The target is NIF3 (NGG1p interacting factor 3), from bacteria.

Target sequence: MCCHTPADNSVHHFLKKFVEKKTADVRYVKDLMEAFLEIPEFQEAEKMGMGPMIFAGSGKSRLGKMAVTGMTGGTSGSDDIYEALSRAGVSTVIEMHMPEDSRKKAEKYHLNVIITGHMASDSIGMNLILDPMEKQGVKILPAGGFIRVRR

Starting minibinder sequence: KDVVVLIVLIIALIIVQRQLQQAQQELRRLRRNFRRLRASGRFTDWDRRRFRRQGRFLRRYIRRLKKIRKILKAIIALK

Predicted complex (target, then binder):
Amino acid sequence: MCCHTPADNSVHHFLKKFVEKKTADVRYVKDLMEAFLEIPEFQEAEKMGMGPMIFAGSGKSRLGKMAVTGMTGGTSGSDDIYEALSRAGVSTVIEMHMPEDSRKKAEKYHLNVIITGHMASDSIGMNLILDPMEKQGVKILPAGGFIRVRR
Amino acid sequence: KDVVVLIVLIIALIIVQRQLQQAQQELRRLRRNFRRLRASGRFTDWDRRRFRRQGRFLRRYIRRLKKIRKILKAIIALK
Repeated sequence: MCCHTPADNSVHHFLKKFVEKKTADVRYVKDLMEAFLEIPEFQEAEKMGMGPMIFAGSGKSRLGKMAVTGMTGGTSGSDDIYEALSRAGVSTVIEMHMPEDSRKKAEKYHLNVIITGHMASDSIGMNLILDPMEKQGVKILPAGGFIRVRR
Repeated sequence: KDVVVLIVLIIALIIVQRQLQQAQQELRRLRRNFRRLRASGRFTDWDRRRFRRQGRFLRRYIRRLKKIRKILKAIIALK
């Protein structure tokens, strides 16, 4: 079971605001997939082949009402969440990652599923925390799969 | 000094090995997802091109990681 961190909460909030801003501009899954590449961390992950991925649906599927769900494993195991989202009129779910059992449930309720990717999404959260620290003089040395993007 | 350099190289090797494992897992996931969505009846040329592009980039990234790992192992073996 994953524990939520402040970085994880920041990623969820960031993605939710990004998706809400795009609601008027995009109609199809492919349009949102391309819009995600405006986020530099996702652009860099895409160059490595680890960018956002469609888990259910297709590029031509209509987005409809969108929900950014599931921070990490603590909420993704509930059978009821995908039914509840469908009953609330949601057609597309965006998550950082998703277990196969959850994907099957989302498909059962005819939801499109977009997975943004763990590495790039984690980098967004860390960069939102690190930016204020760097402005106060702390030096940041990126390592591993961390994609440093200043905002 | 020699010990510090060796420790840094071993840490780098551990990092590269984890990145490689993650990239290989992602490639397997990409391939499974490609097959599943192709069978769905909603799969378009846009989807096919996107999955193929992601596969090309990911295979290239995996090759680069394997080269880096080979170099690190060779340097460590000289110590």

Nothing here was measured in a lab: every structure and outcome is a computational prediction.

## Design 1

What does R53I, in the binder's second helix, do to the starting sequence?

Predicted affinity falls sharply. R53 forms a salt bridge with target E46, which isoleucine cannot do. The variant has no reliable pose, however, so its contacts cannot show whether that loss is the cause. The start remains the parent sequence, the best so far and the basis for the next comparison.

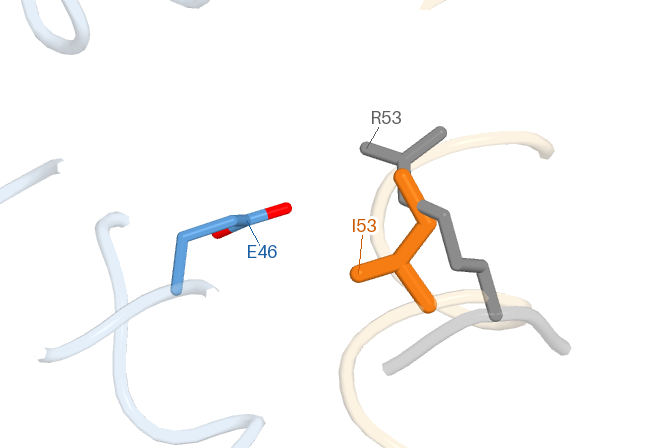
R53I is overlaid on the parent's pose near target E46, with the old side chain gray, the new one orange and target residues blue. Only one of the repeated predictions is pictured each time, with dashes for its possible hydrogen bonds; only those that persist from model to model count as bonds in the text.

## Design 2

How does a charge reversal in the second helix, R60E, fare?

It is predicted to be tolerated. Binder R60 only grazes target K47, and glutamate finds no lasting partner, so this charge seems to matter little. The parent sequence stays.

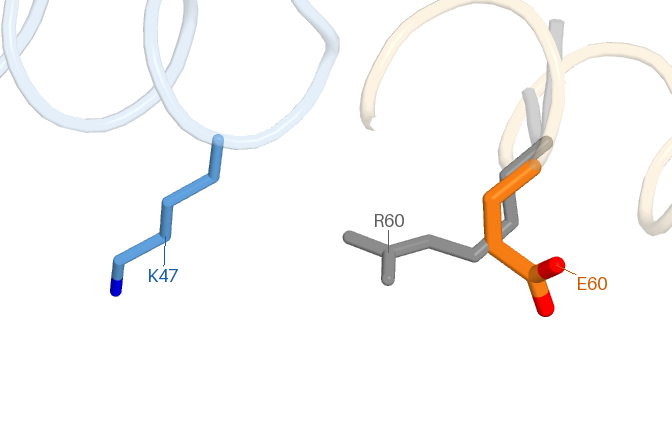
R60E is shown with target K47.

## Design 3

What follows from R42M, in the loop between the binder's helices?

Predicted affinity is about the same. Methionine rests against target K60 instead of G57 and keeps the hydrogen bond to target S58, which uses the binder's backbone and so needs no particular side chain. Binder R36 loses its salt bridge with target E100 at little apparent cost. The substitution is not kept.

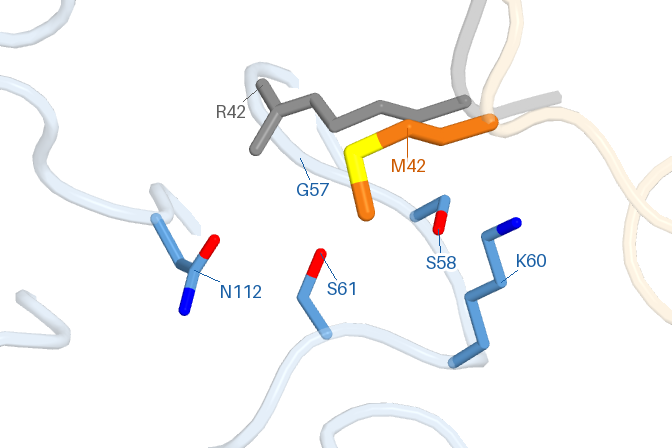
R42M is shown with target G57, S58, K60, S61 and N112.

## Design 4

What happens with E26Q, in the first helix?

The modelled interaction gets stronger. Glutamate lies against target M50, whereas glutamine touches both M50 and M53, and binder Q54 gains a hydrogen bond to target E46. A neutral side chain probably sits more easily among these nonpolar methionines. This design becomes the parent sequence.

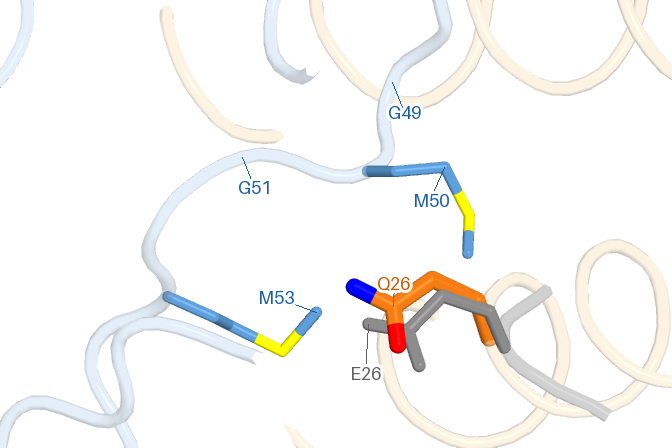
E26Q is shown with target G49, M50, G51 and M53.

## Design 5

How does Q19S/R29V/Q54N, spanning both helices, compare?

It is predicted to bind worse. Serine gives up Q19's packing and hydrogen bond at target G144. Asparagine bonds to the target backbone at G49, replacing Q54's bonds to E46 and P52. Valine meets target F55 and R103, but the pose shifts, and binder Q26 and L30 leave target M53. No single substitution can be blamed, and none is kept.

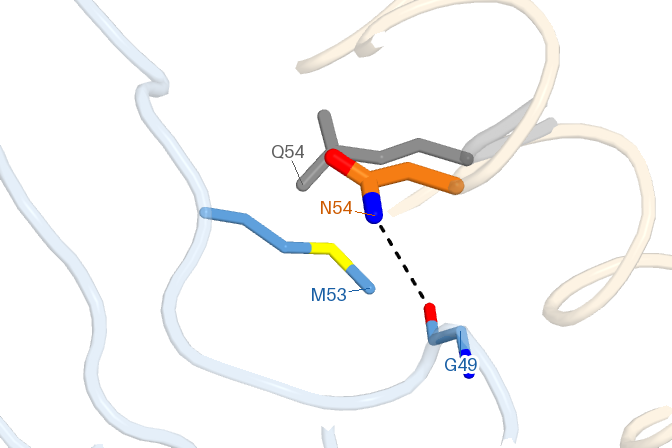
Q54N is shown with target G49 and M53, the old binder overlaid on the new pose.

## Design 6

What does R29M do in the first helix?

Predicted affinity hardly moves. Arginine only brushes target M53, while methionine reaches F55, P99, E100 and R103 in a shifted pose. Binder Q26 loses target M50 and binder N33 loses M53, so gains and losses may cancel. The parent sequence is unchanged.

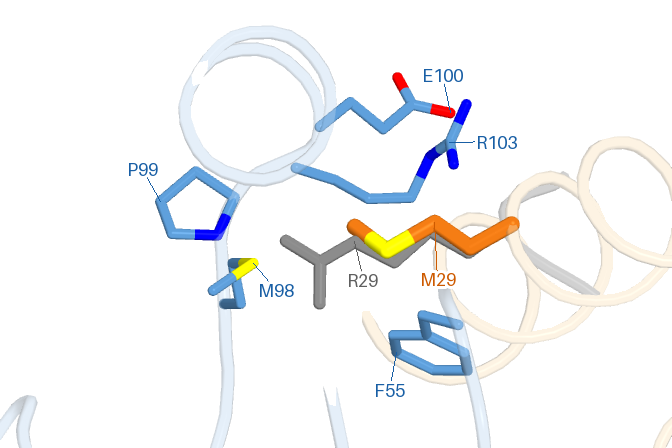
R29M is shown with target F55, M98, P99, E100 and R103, the old binder overlaid on the new pose.

## Design 7

What is the effect of L58M, in the second helix?

It is predicted to be damaging. Both side chains lie against target G49 and M50, but binder Y61 now loses M50 and binder Q26 loses target M53. The longer, more flexible methionine may unsettle the packing around it. Leucine is retained.

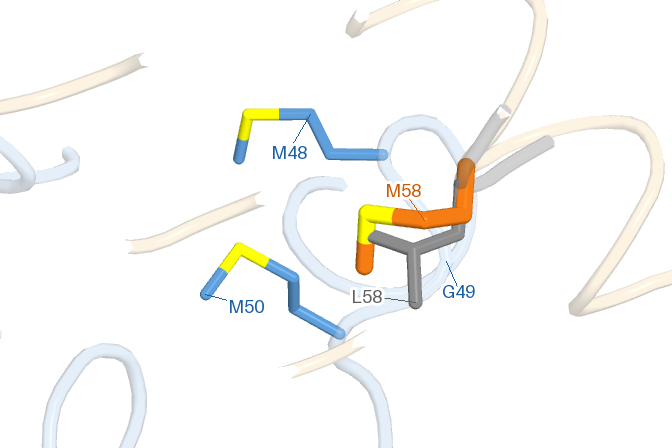
L58M is shown with target M48, G49 and M50.

## Design 8

How does an aromatic ring in the second helix, R53Y, fare?

The modelled interaction gets much weaker. Tyrosine cannot form the salt bridge to target E46, and its rigid ring may fit poorly, but no dependable pose emerges to test either idea. The parent sequence keeps R53.

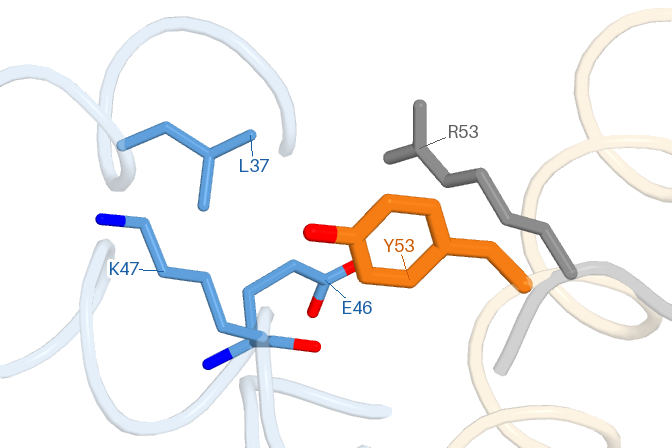
R53Y is overlaid on the parent's pose near target L37, E46 and K47.

## Design 9

What comes of F51L, also in the second helix?

Predicted affinity is essentially level. The phenylalanine just skims target M53 and I54, and leucine makes no consistent contact. Other contacts rearrange, with binder L37 moving from target I54 to S58. The ring appears dispensable here, but the substitution is not adopted.

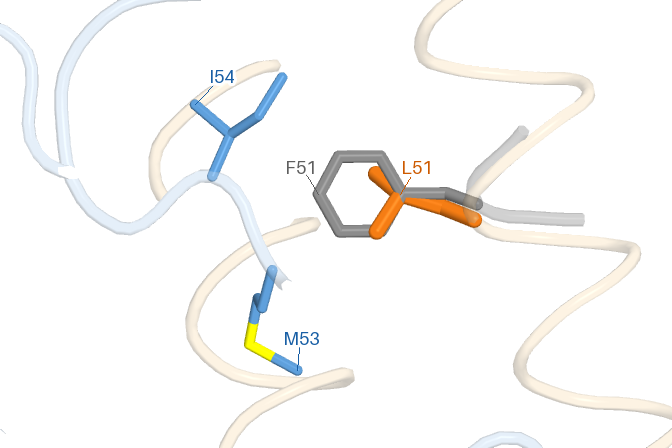
F51L is shown with target M53 and I54.

## Design 10

What does R42Q/W46Q/D47Y do where the loop meets the second helix?

Predicted affinity is far lower, and no pose can be trusted. In the parent sequence, R42 contacts target G57 and S58, W46 nestles among target K30, M33, I54 and G59, and D47 bonds to the G59 backbone. Losing the broad tryptophan surface or crowding the target's loop with tyrosine could be responsible, but the effects cannot be separated. All are discarded.

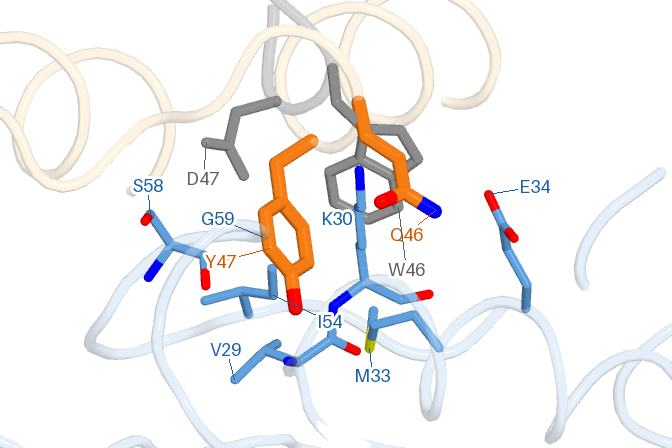
W46Q and D47Y are overlaid on the parent's pose near target V29, K30, M33, E34, I54, S58 and G59.

## Design 11

How does R29M/N33A/F57L, across both helices, turn out?

It is predicted to be advantageous. M29 now covers target M53, F55 and I115, a nonpolar strand surface that arginine scarcely reached. A33 keeps target F55 but drops M53, and L57 touches target K47 as phenylalanine did. Binder Q26 gains a hydrogen bond to the target's G51 backbone, and binder D47 gains one to S58. R29M alone made no clear difference, so alanine may make room for methionine, though the credit cannot be divided. This is the new parent sequence.

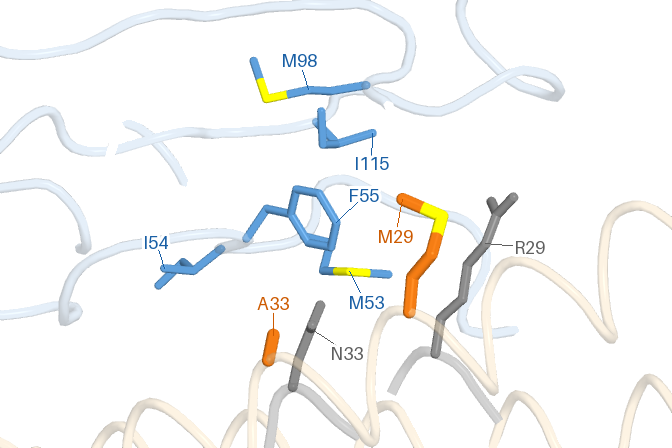
R29M and N33A are shown with target M53, I54, F55, M98 and I115.

## Design 12

What does R53L do in the second helix of this parent sequence?

The substitution is predicted to be tolerated. The salt bridge with target E46 disappears and no stable contact replaces it, so the bridge is not essential here. Leucine suits a helix better than isoleucine or tyrosine, which may explain the contrast, but those were tried in earlier parent sequences. R53 stays.

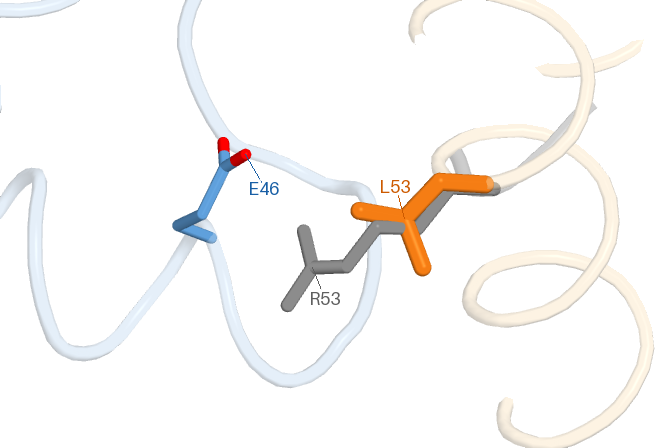
R53L is shown with target E46.

## Design 13

What results from R32E/L37A/D47N, in the helices flanking the loop?

Predicted affinity falls. Binder R32's salt bridge with target E100 becomes a meeting of like charges, and alanine loses L37's contact with target S58. N47 bonds to the target backbone at G57 and G59 but lacks D47's bond to S58. Any of these could contribute, and none is carried forward.

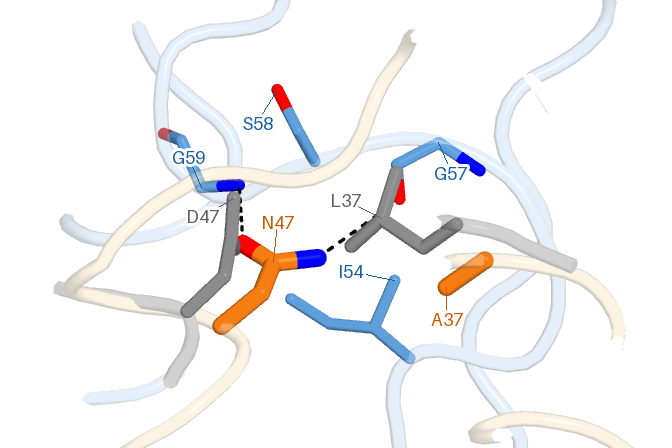
D47N and L37A are shown with target I54, G57, S58 and G59.

## Design 14

How does Q26Y, in the first helix, compare?

The design is predicted to bind better. Tyrosine preserves glutamine's contacts with target M50 and M53 and its hydrogen bond to the G51 backbone, while extending to I115 and G117. The ring probably covers more nonpolar surface without giving up the polar bond. Y26 joins the parent sequence.

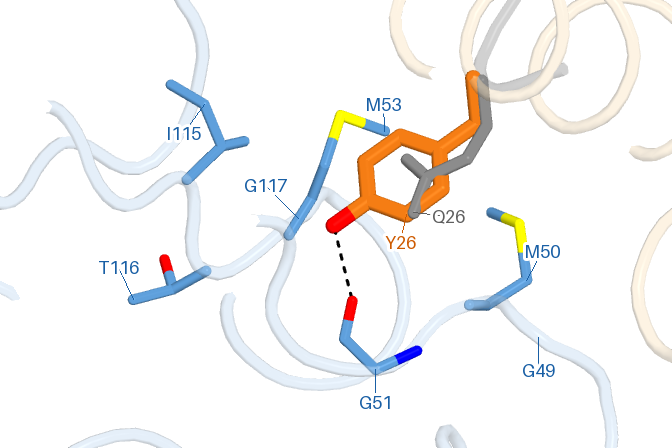
Q26Y is shown with target G49, M50, G51, M53, I115, T116 and G117.

## Design 15

What happens with A23V/D47E/F51K, across both helices?

The modelled interaction gets weaker. V23 settles against target M50, and K51 trades packing on target I54 for a bond to its backbone. The longer E47 keeps the bond to target G59 but loses S58, while binder L37 leaves G57 and S58. A looser hold on this loop is a plausible cause, though no substitution is isolated. The parent sequence stands.

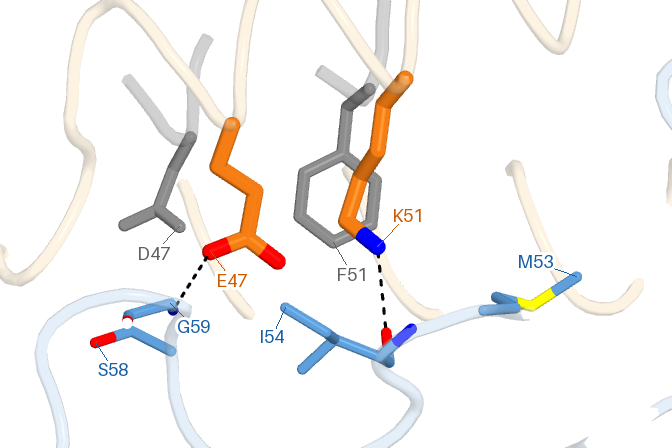
D47E and F51K are shown with target M53, I54, S58 and G59.

## Design 16

What does Q54I do in the second helix?

Predicted affinity shows no real change. Glutamine bonds to the target backbone at G49, G51 and P52, whereas isoleucine only leans on G49. The contacts do not explain why losing these bonds costs so little. Q54 is retained.

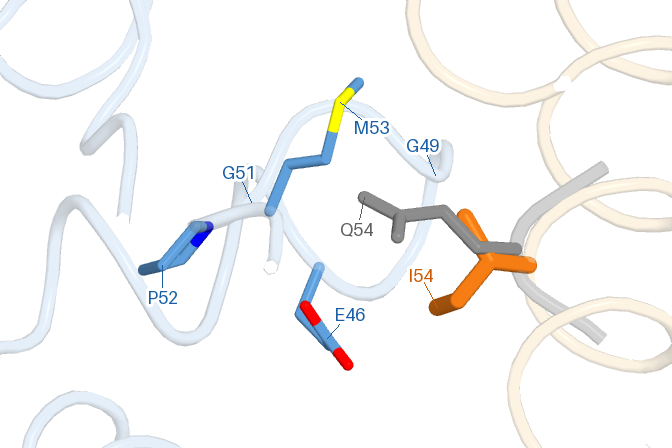
Q54I is shown with target E46, G49, G51, P52 and M53.

## What the predictions favor

Design 14 is the best overall. It differs from the start by E26Y/R29M/N33A/F57L and is predicted to bind much better.

Final sequence: KDVVVLIVLIIALIIVQRQLQQAQQYLRMLRRAFRRLRASGRFTDWDRRRFRRQGRLLRRYIRRLKKIRKILKAIIALK

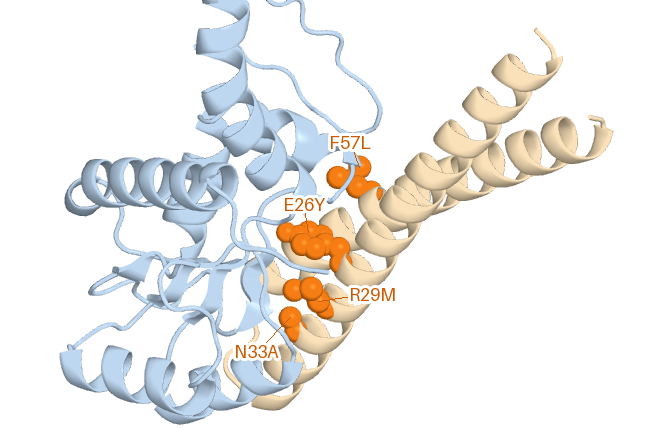
The final complex shows the target in pale blue and the binder in pale orange, with side chains that differ from the start as orange spheres.

The predictions favor nonpolar coverage of target M50, M53, F55 and I115. At binder position 26, tyrosine does better than glutamine, and glutamine better than glutamate. M29 helps in combination with a small A33 and L57. Beside target M50, position 58 prefers leucine to methionine.

At the target's G57 to G59 loop, the favored designs keep binder L37, a large aromatic W46 and a short, hydrogen-bonding D47, with R32 facing target E100 nearby. These were changed only in groups, so their individual importance is uncertain.

Binder positions 42, 51, 54 and 60 each tolerate the substitution tried alone. The predictions argue against isoleucine or tyrosine at binder position 53 and, less certainly, against an acid facing target E100 or changes that loosen the hold on target S58.